# Mutating a nanobody against a MoaD/ThiS family protein

The target is a MoaD/ThiS family protein from Methanosarcinaceae, a relative of the small sulfur carriers that share ubiquitin's fold.

Target sequence: MKIRIRTFAKVKDILGADSFLECQEGTSMKELLKALRERAGKSEDQLFSRDGDLHSNLVLMMNGARIYEEDIDSLILAEGDEITLFSPVSGG

The site spans strands bearing Arg6, Phe8, Val59, Met61 and Phe86, loops bearing Ala9, Gly64, Arg66, Pro88 and Val89, and a helix bearing Lys12.

The binder is a nanobody with three variable loops, CDR1 to CDR3, numbered sequentially rather than by an antibody scheme.

Starting design: QVQLVESGGGLVQPRGSLRLSCAASGFTSPILMVSWYRQAPGKEREMVSTIIIVDDDTNYSDSVKGRFTISRDNAKNTVYLHMNSLKPEDTAVYYCNAITGDENPWGQGTQVTVSS

This is the structural model for those sequences.
Amino acid sequence: MKIRIRTFAKVKDILGADSFLECQEGTSMKELLKALRERAGKSEDQLFSRDGDLHSNLVLMMNGARIYEEDIDSLILAEGDEITLFSPVSGG
Amino acid sequence: QVQLVESGGGLVQPRGSLRLSCAASGFTSPILMVSWYRQAPGKEREMVSTIIIVDDDTNYSDSVKGRFTISRDNAKNTVYLHMNSLKPEDTAVYYCNAITGDENPWGQGTQVTVSS
Repeated sequence: MKIRIRTFAKVKDILGADSFLECQEGTSMKELLKALRERAGKSEDQLFSRDGDLHSNLVLMMNGARIYEEDIDSLILAEGDEITLFSPVSGG
Repeated sequence: QVQLVESGGGLVQPRGSLRLSCAASGFTSPILMVSWYRQAPGKEREMVSTIIIVDDDTNYSDSVKGRFTISRDNAKNTVYLHMNSLKPEDTAVYYCNAITGDENPWGQGTQVTVSS
């Protein structure tokens, strides 16, 4: 299935502004975030902690709804879902 | 108390233009992102355009790139969608969505109808 990834601000310099992720049906949000961490490569520490968790200052959304850390492990993606990831601050 | 109010919709001829407004009020946390979505009869709601407030970074769906422009007025807590070169397939209810520090409100929608 295809998942659309849209990013903004400094996140797009790391992951690209607009792309797709191909994955198996039943892929979880946690698995998607792991794939994004791999895509970030050497820059992963700008987006993820050493434990692999997304930094809490980043905003993660699915289909216009904000997703919080406690929901990540239980969310399952569907064909055509749109994921948005950005930092709400410009620096610091 | 948190409200987004869309306005500016209406009936327009093909290749015409409209400007939609999304006015925000009642927020206690800063607005971080505003998006326009639309939903045509019998279709799923789709993203149209997004603006990130901190740096005015924008994104557009492929179907509207080059025709629509999102902008904002900081002083008025208002985001605009400037729609040009309108086509019958742009006919939909347009919704405003925002992310604040603690809320994710939606507006009630405004109808845009492009006659064929």

Every structure here is computed, and every verdict on binding comes from a predicted score for the interface, with nothing measured. Each mutant is built on the running best and compared with it.

## 1. Position 58

What does isoleucine in place of Thr58, in the binder's CDR2, do?

Result: The mutant scores below the starting design, which remains the running best. Thr58 only grazes the target's Phe8, and the mutant cannot be placed reliably, so the contacts leave the drop unexplained.

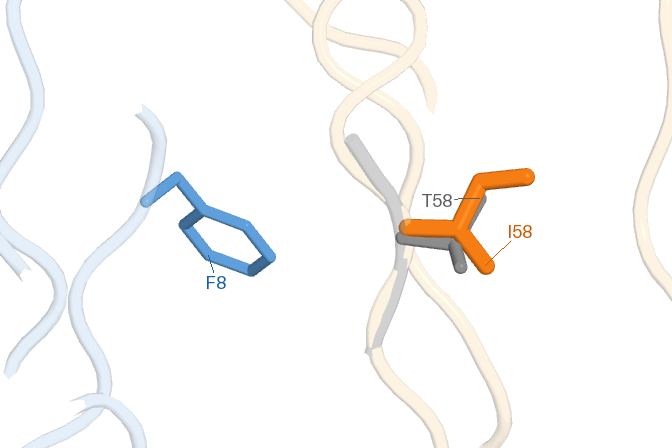
Isoleucine in place of Thr58, overlaid on the earlier pose near Phe8, with the old side chain gray, the new one orange and target residues blue. In every panel, a dashed line is a polar contact in that particular model; some don't hold up in repeat predictions, and the text doesn't count them.

## 2. Positions 52 and 59

How does CDR2 take valine in place of Ile52 together with glutamate in place of Asn59?

Result: Predicted affinity holds about level, and neither mutation is kept. Val52 still meets the target's Phe8 and Phe86. Glu59 turns a hydrogen bond with target Arg6 into a salt bridge, but lies near the target's negative Asp18, so attraction and repulsion may cancel.

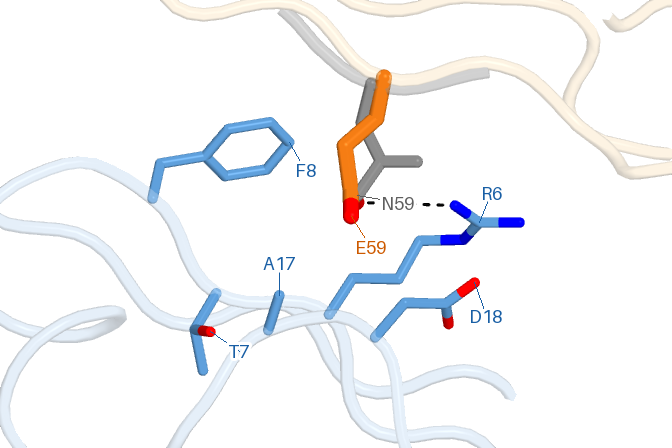
Glutamate in place of Asn59, with target Arg6, Phe8 and Asp18.

## 3. Positions 33 and 52

What if valine in place of Ile52 comes with arginine in place of Met33, in CDR1?

Result: Predicted affinity decreases, and the pair is dropped. Met33 rests against the target's Met61 and Phe86, while the mutant has no dependable pose. A charge on that greasy surface is a plausible cause, though arginine is never tested alone.

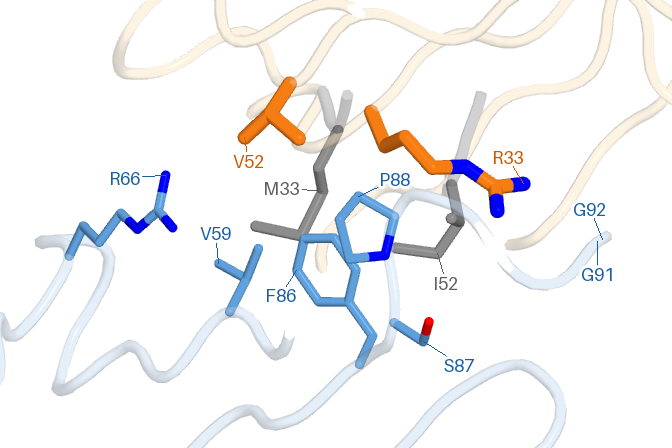
Arginine in place of Met33 and valine in place of Ile52, with target Val59, Arg66, Phe86 and Pro88.

## 4. Positions 32 and 104

What follows from methionine in place of Leu32, in CDR1, and histidine in place of Asn104, in CDR3?

Result: The mutant scores about the same, so the running best stands. Met32 covers the target's Phe86 and Pro88 as leucine does. His104 gives up asparagine's hydrogen bonds to the backbone of target Gly64 and Arg66, but lies against Arg66, which may compensate.

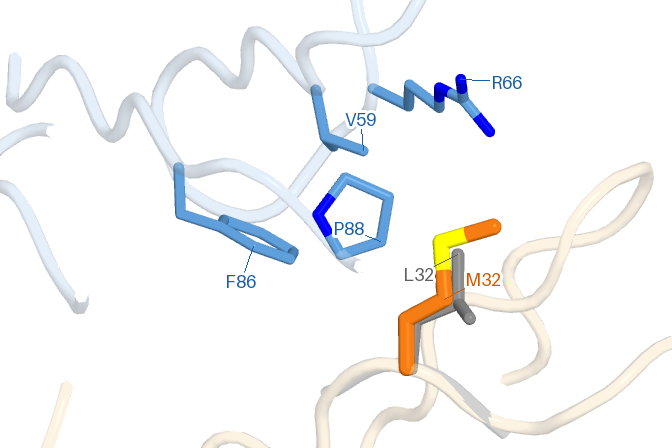
Methionine in place of Leu32, with target Val59, Phe86 and Pro88.

## 5. Position 57

How does serine in place of Asp57, in CDR2, fare?

Result: It scores below the running best and is discarded. Asp57 touches the target's Phe8, hydrogen-bonds to the Ala9 backbone and forms a salt bridge with Lys12. Short, neutral serine cannot supply that bridge, which may be why the mutant's pose is uncertain.

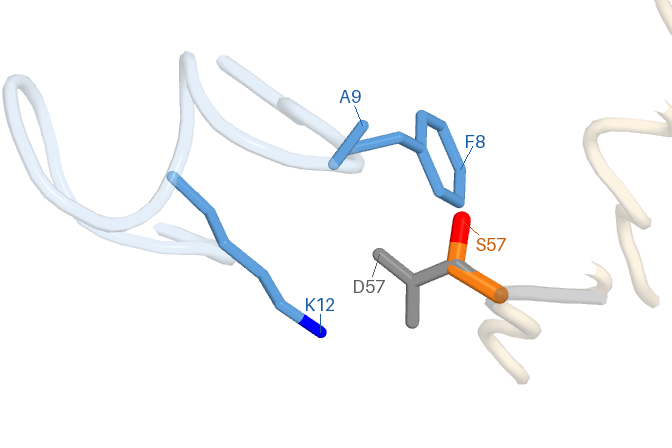
Serine in place of Asp57, overlaid on the earlier pose with target Phe8, Ala9 and Lys12.

## 6. Position 57

And what about tyrosine in place of Asp57?

Result: Predicted affinity decreases, and aspartate stays. A ring might in principle stack with the target's Phe8, but it offers Lys12 no negative charge, and no trustworthy pose emerges. With small and large replacements both losing, charge looks more important than size.

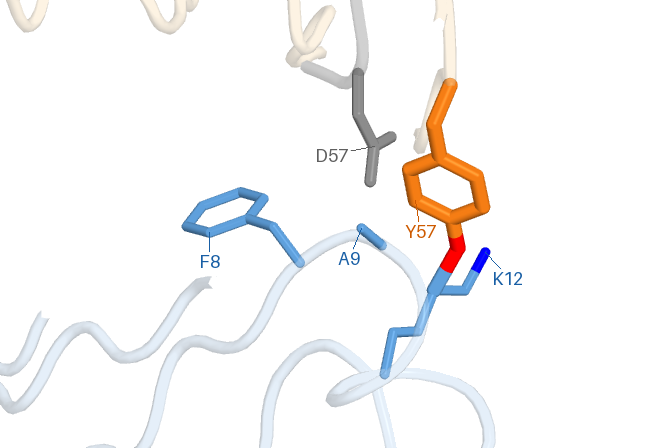
Tyrosine in place of Asp57, with target Phe8, Ala9 and Lys12.

## 7. Position 99

What happens in CDR3 with lysine in place of Ile99?

Result: This mutant falls below the running best and is set aside. Ile99 lies against the target's Met61 and Arg66. The mutant's placement is unreliable, but lysine would presumably bring a positive charge next to both a nonpolar side chain and another positive charge.

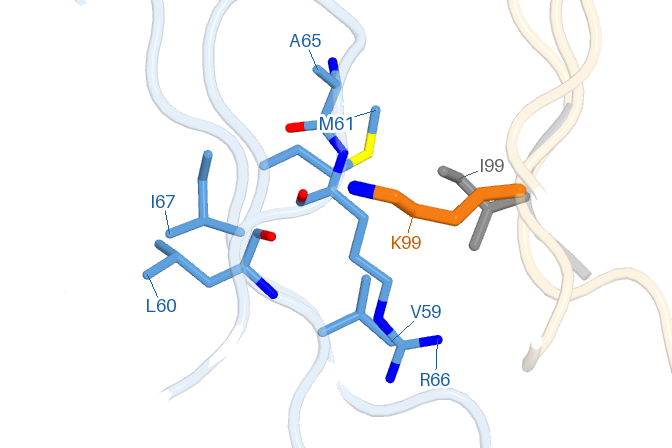
Lysine in place of Ile99, overlaid on the earlier pose with target Val59, Met61 and Arg66.

## 8. Position 32

How does CDR1 respond to tryptophan in place of Leu32?

Result: Predicted affinity increases greatly, and this mutant becomes the running best. Tryptophan keeps leucine's contacts with the target's Phe86 and Pro88 and extends to Val59, while the binder's Met33 now reaches target Phe8. The broad ring probably buries more of this hydrophobic patch than leucine or methionine can.

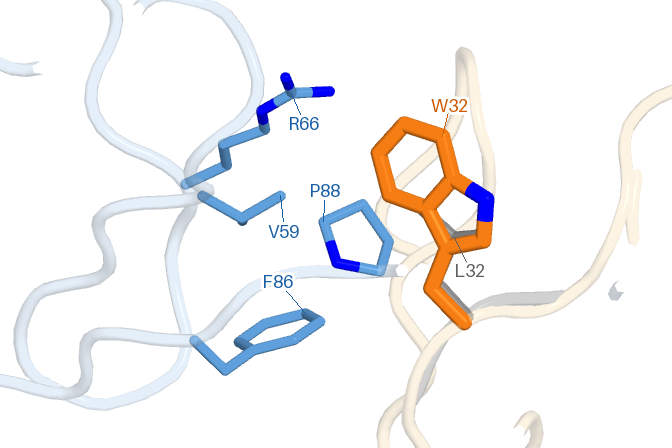
Tryptophan in place of Leu32, with target Val59, Phe86 and Pro88.

## 9. Position 104

What is the effect of arginine in place of Asn104?

Result: The mutant scores far below the running best, so asparagine stays. No reliable pose replaces the one in which Asn104 bonds to the backbone of target Gly64 and Arg66. Arginine may be too long for this spot, and it may be repelled by Arg66.

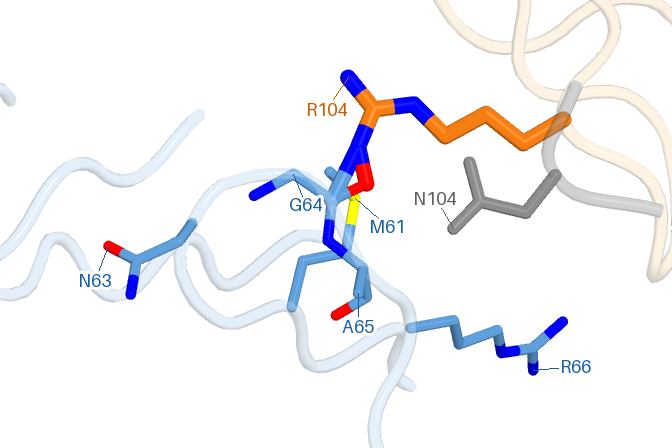
Arginine in place of Asn104, with target Met61, Gly64 and Arg66.

## 10. Positions 50 and 104

What comes of tyrosine in place of Thr50, in CDR2, with glutamine in place of Asn104?

Result: Predicted affinity decreases sharply, and both are discarded. The nanobody adopts a different pose. Position 50 moves from the target's Phe8 to Pro88, while position 104 leaves Gly64 and Arg66 for Phe8 and the Ala9 backbone. Either larger side chain could be upsetting the earlier fit.

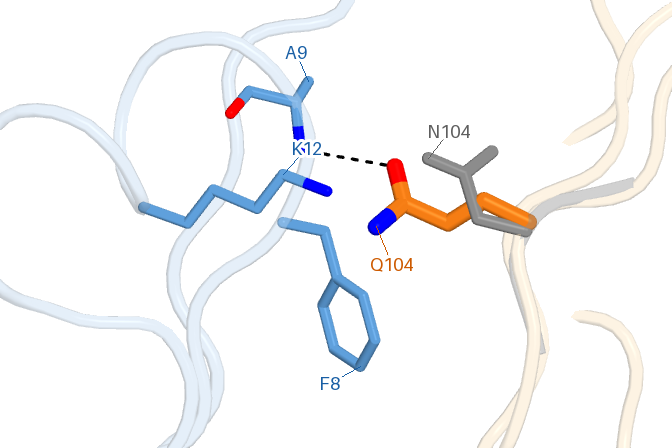
Glutamine in place of Asn104, with target Phe8, Ala9 and Lys12 and the old binder overlaid on the new pose.

## 11. Positions 32 and 99

How do glutamine in place of Trp32 and tryptophan in place of Ile99 work together?

Result: Predicted affinity is essentially unchanged, and the running best stands. Gln32 retains only the target's Pro88, while Trp99 leaves Met61 and spreads over Val59, Arg66, Phe86 and Pro88. Elsewhere, the binder's Met33 loses target Phe8, and its framework gains contacts with target Glu82. A tryptophan can apparently cover the same patch from either loop.

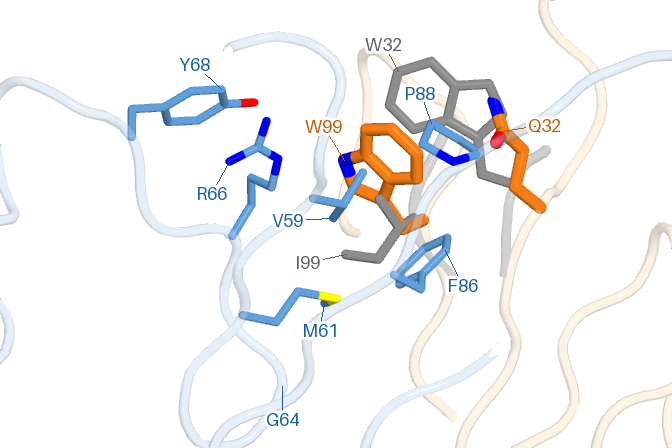
Tryptophan in place of Ile99 and glutamine in place of Trp32, with target Val59, Met61, Arg66, Phe86 and Pro88.

## 12. Position 57

Where does phenylalanine in place of Asp57 leave the design?

Result: It lands far below the running best and is dropped. Phenylalanine can form neither the hydrogen bond to target Ala9 nor the salt bridge with Lys12, and the pose becomes uncertain. Even with Trp32 present, this polar anchor seems necessary.

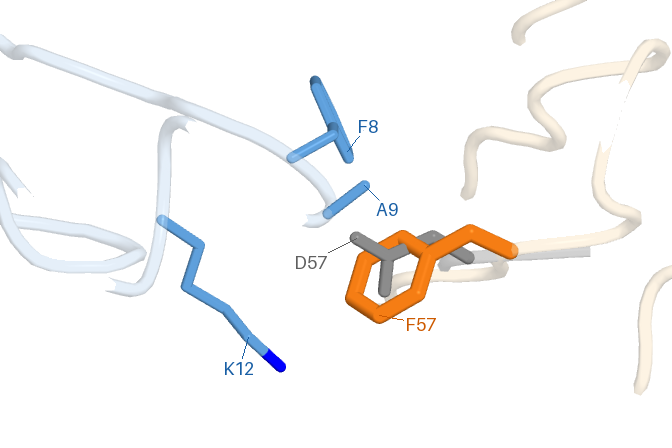
Phenylalanine in place of Asp57, with target Phe8, Ala9 and Lys12.

## 13. Position 54

What does glycine in place of Val54 do for CDR2?

Result: The mutant scores above the running best and takes over. Position 54 nearly loses its contact with the target's Val89, but the binder's Asp55 picks that contact up, and its Asn97 gains a hydrogen bond to the backbone of target Gly64. Glycine's flexibility may let the loop, and the whole nanobody, settle more comfortably.

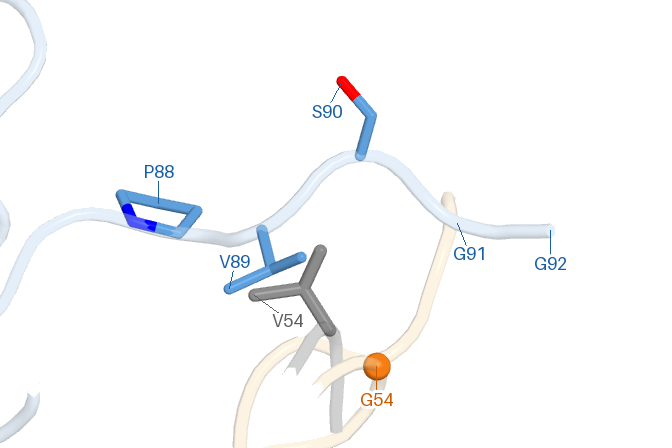
Glycine in place of Val54, with target Pro88, Val89 and Ser90.

## 14. Positions 52 and 99

What about leucine in place of Ile52 combined with valine in place of Ile99?

Result: Predicted affinity increases, and both mutations enter the running best. Leu52 keeps the target's Phe8 and Phe86 and adds Ala9 and Val89. The smaller Val99 keeps Met61 but releases Arg66 and Phe86, and the binder's Met33 loses target Met61. Leucine's different branching may fill its space better, but the credit belongs to the pair.

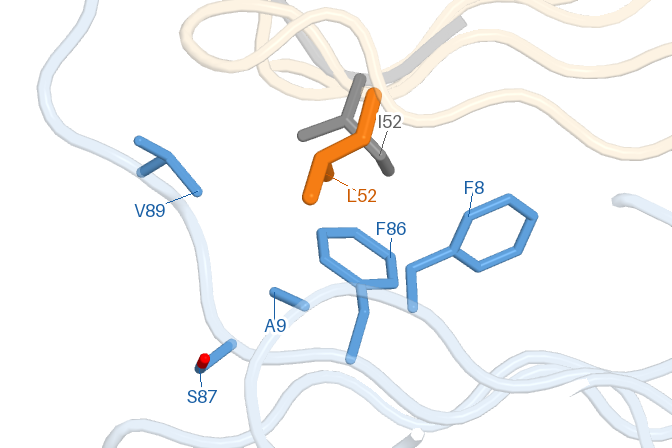
Leucine in place of Ile52, with target Phe8, Ala9, Phe86 and Val89.

## 15. Positions 52 and 99

What happens with tyrosine in place of Leu52 and glycine in place of Val99?

Result: Predicted affinity decreases steeply, so leucine and valine remain. Tyr52 loses the target's Val89, and Gly99 hardly reaches Met61. The binder's Thr50 gains a hydrogen bond to target Arg6, but its Tyr60 loses one, and its Asp55 and Asp57 lose their respective links to target Val89 and Ala9. Crowding at 52, a gap at 99, or both could be responsible.

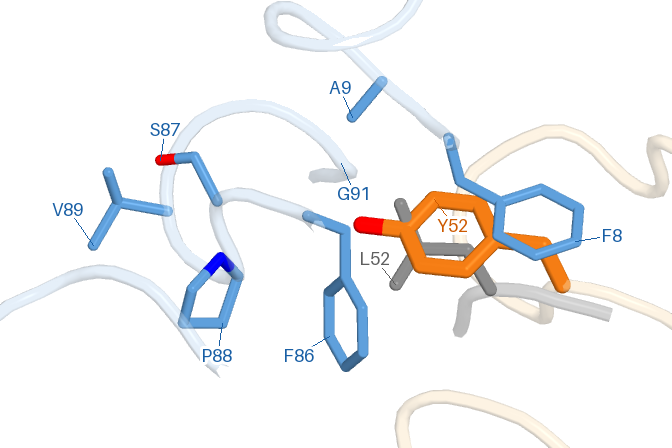
Tyrosine in place of Leu52, with target Phe8, Ala9, Phe86 and Val89.

## 16. Position 55

How does glycine in place of Asp55, in CDR2, compare?

Result: It scores level with the running best and is not adopted. The contact with target Val89 all but disappears, suggesting that this aspartate, unlike the binder's Asp57, contributes little through its side chain.

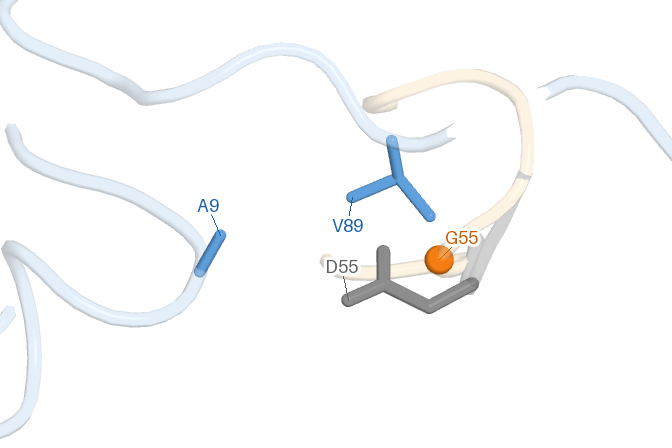
Glycine in place of Asp55, with target Ala9 and Val89.

## 17. Positions 57 and 104

What do tyrosine in place of Asp57 and glutamine in place of Asn104 do jointly?

Result: The mutant scores far below the running best, and neither is kept. It alters polar anchors on two sides of the site, one at target Ala9 and Lys12, the other at Gly64 and Arg66, and has no dependable pose. Tyr57 loses on its own in mutant 6, so glutamine's share is unknown.

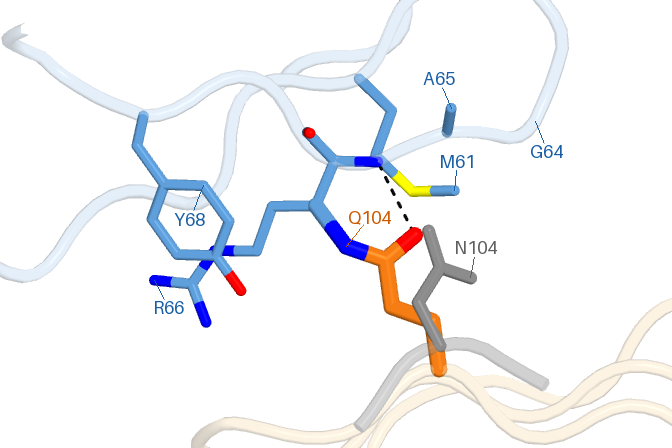
Glutamine in place of Asn104, with target Met61, Gly64 and Arg66.

## 18. Position 100

What follows from aspartate in place of Thr100, in CDR3?

Result: Predicted affinity scarcely moves, and threonine stays. Both side chains only brush the target's Arg66. The new negative charge is probably too distant to form a useful salt bridge.

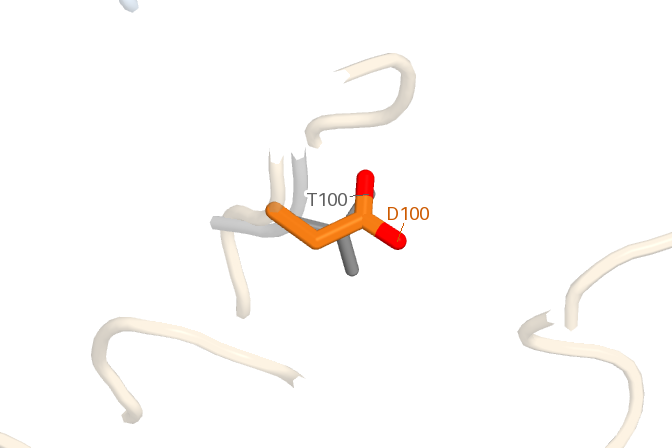
Aspartate in place of Thr100, with no target residue near enough to be drawn.

## 19. Position 104

How does valine in place of Asn104 fare?

Result: Predicted affinity decreases by a wide margin, and the mutation is dropped. Valine's side chain cannot hydrogen-bond, and it only skims the target's Met61, Gly64 and Arg66. The binder's Tyr37 and Asn97 also lose contacts with that target loop. Unlike histidine in mutant 4, valine seems to offer nothing in exchange for the lost bonds.

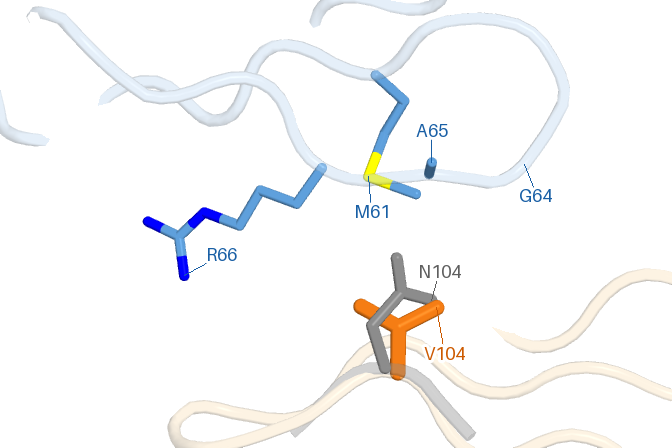
Valine in place of Asn104, with target Met61, Gly64 and Arg66.

## The best design and what this target wants

The overall best is mutant 14, with tryptophan in place of Leu32, leucine in place of Ile52, glycine in place of Val54 and valine in place of Ile99. It scores far above the start, and its interface is predicted with confidence.

Final design: QVQLVESGGGLVQPRGSLRLSCAASGFTSPIWMVSWYRQAPGKEREMVSTILIGDDDTNYSDSVKGRFTISRDNAKNTVYLHMNSLKPEDTAVYYCNAVTGDENPWGQGTQVTVSS

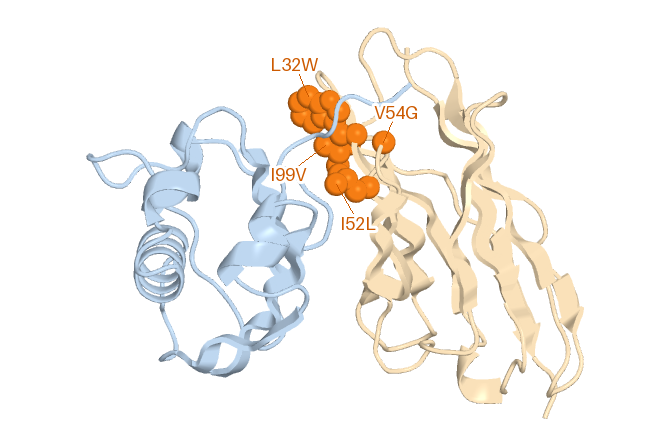
The final complex, with the target pale blue, the binder pale orange and the side chains that differ from the start as orange spheres.

The predictions favor a hydrophobic center. A large aromatic side chain should cover the target's Val59, Phe86 and Pro88, and tryptophan at binder position 32 gives the largest gain. Beside it, the binder's Met33 and Leu52 meet target Phe8 and Phe86, and its Val99 meets Met61, with leucine and valine supported only as a pair. Glycine is favored at binder position 54, while positions 55 and 100 tolerate the changes tried.

Around that center, the predictions favor compact polar anchors: the binder's Asp57 for target Lys12 and the Ala9 backbone, and its Asn104 for the backbone of Gly64 and Arg66. In the model, the binder's Tyr37 and Asn97 also hold target Gly64, and its Asn59 and Tyr60 hold Arg6.

They disfavor a neutral replacement for the binder's Asp57, isoleucine at 58, lysine at 99, and arginine or valine at 104. Arginine at 33, tyrosine at 50 or 52, glycine at 99 and glutamine at 104 also look best avoided, though each appears only in a losing pair.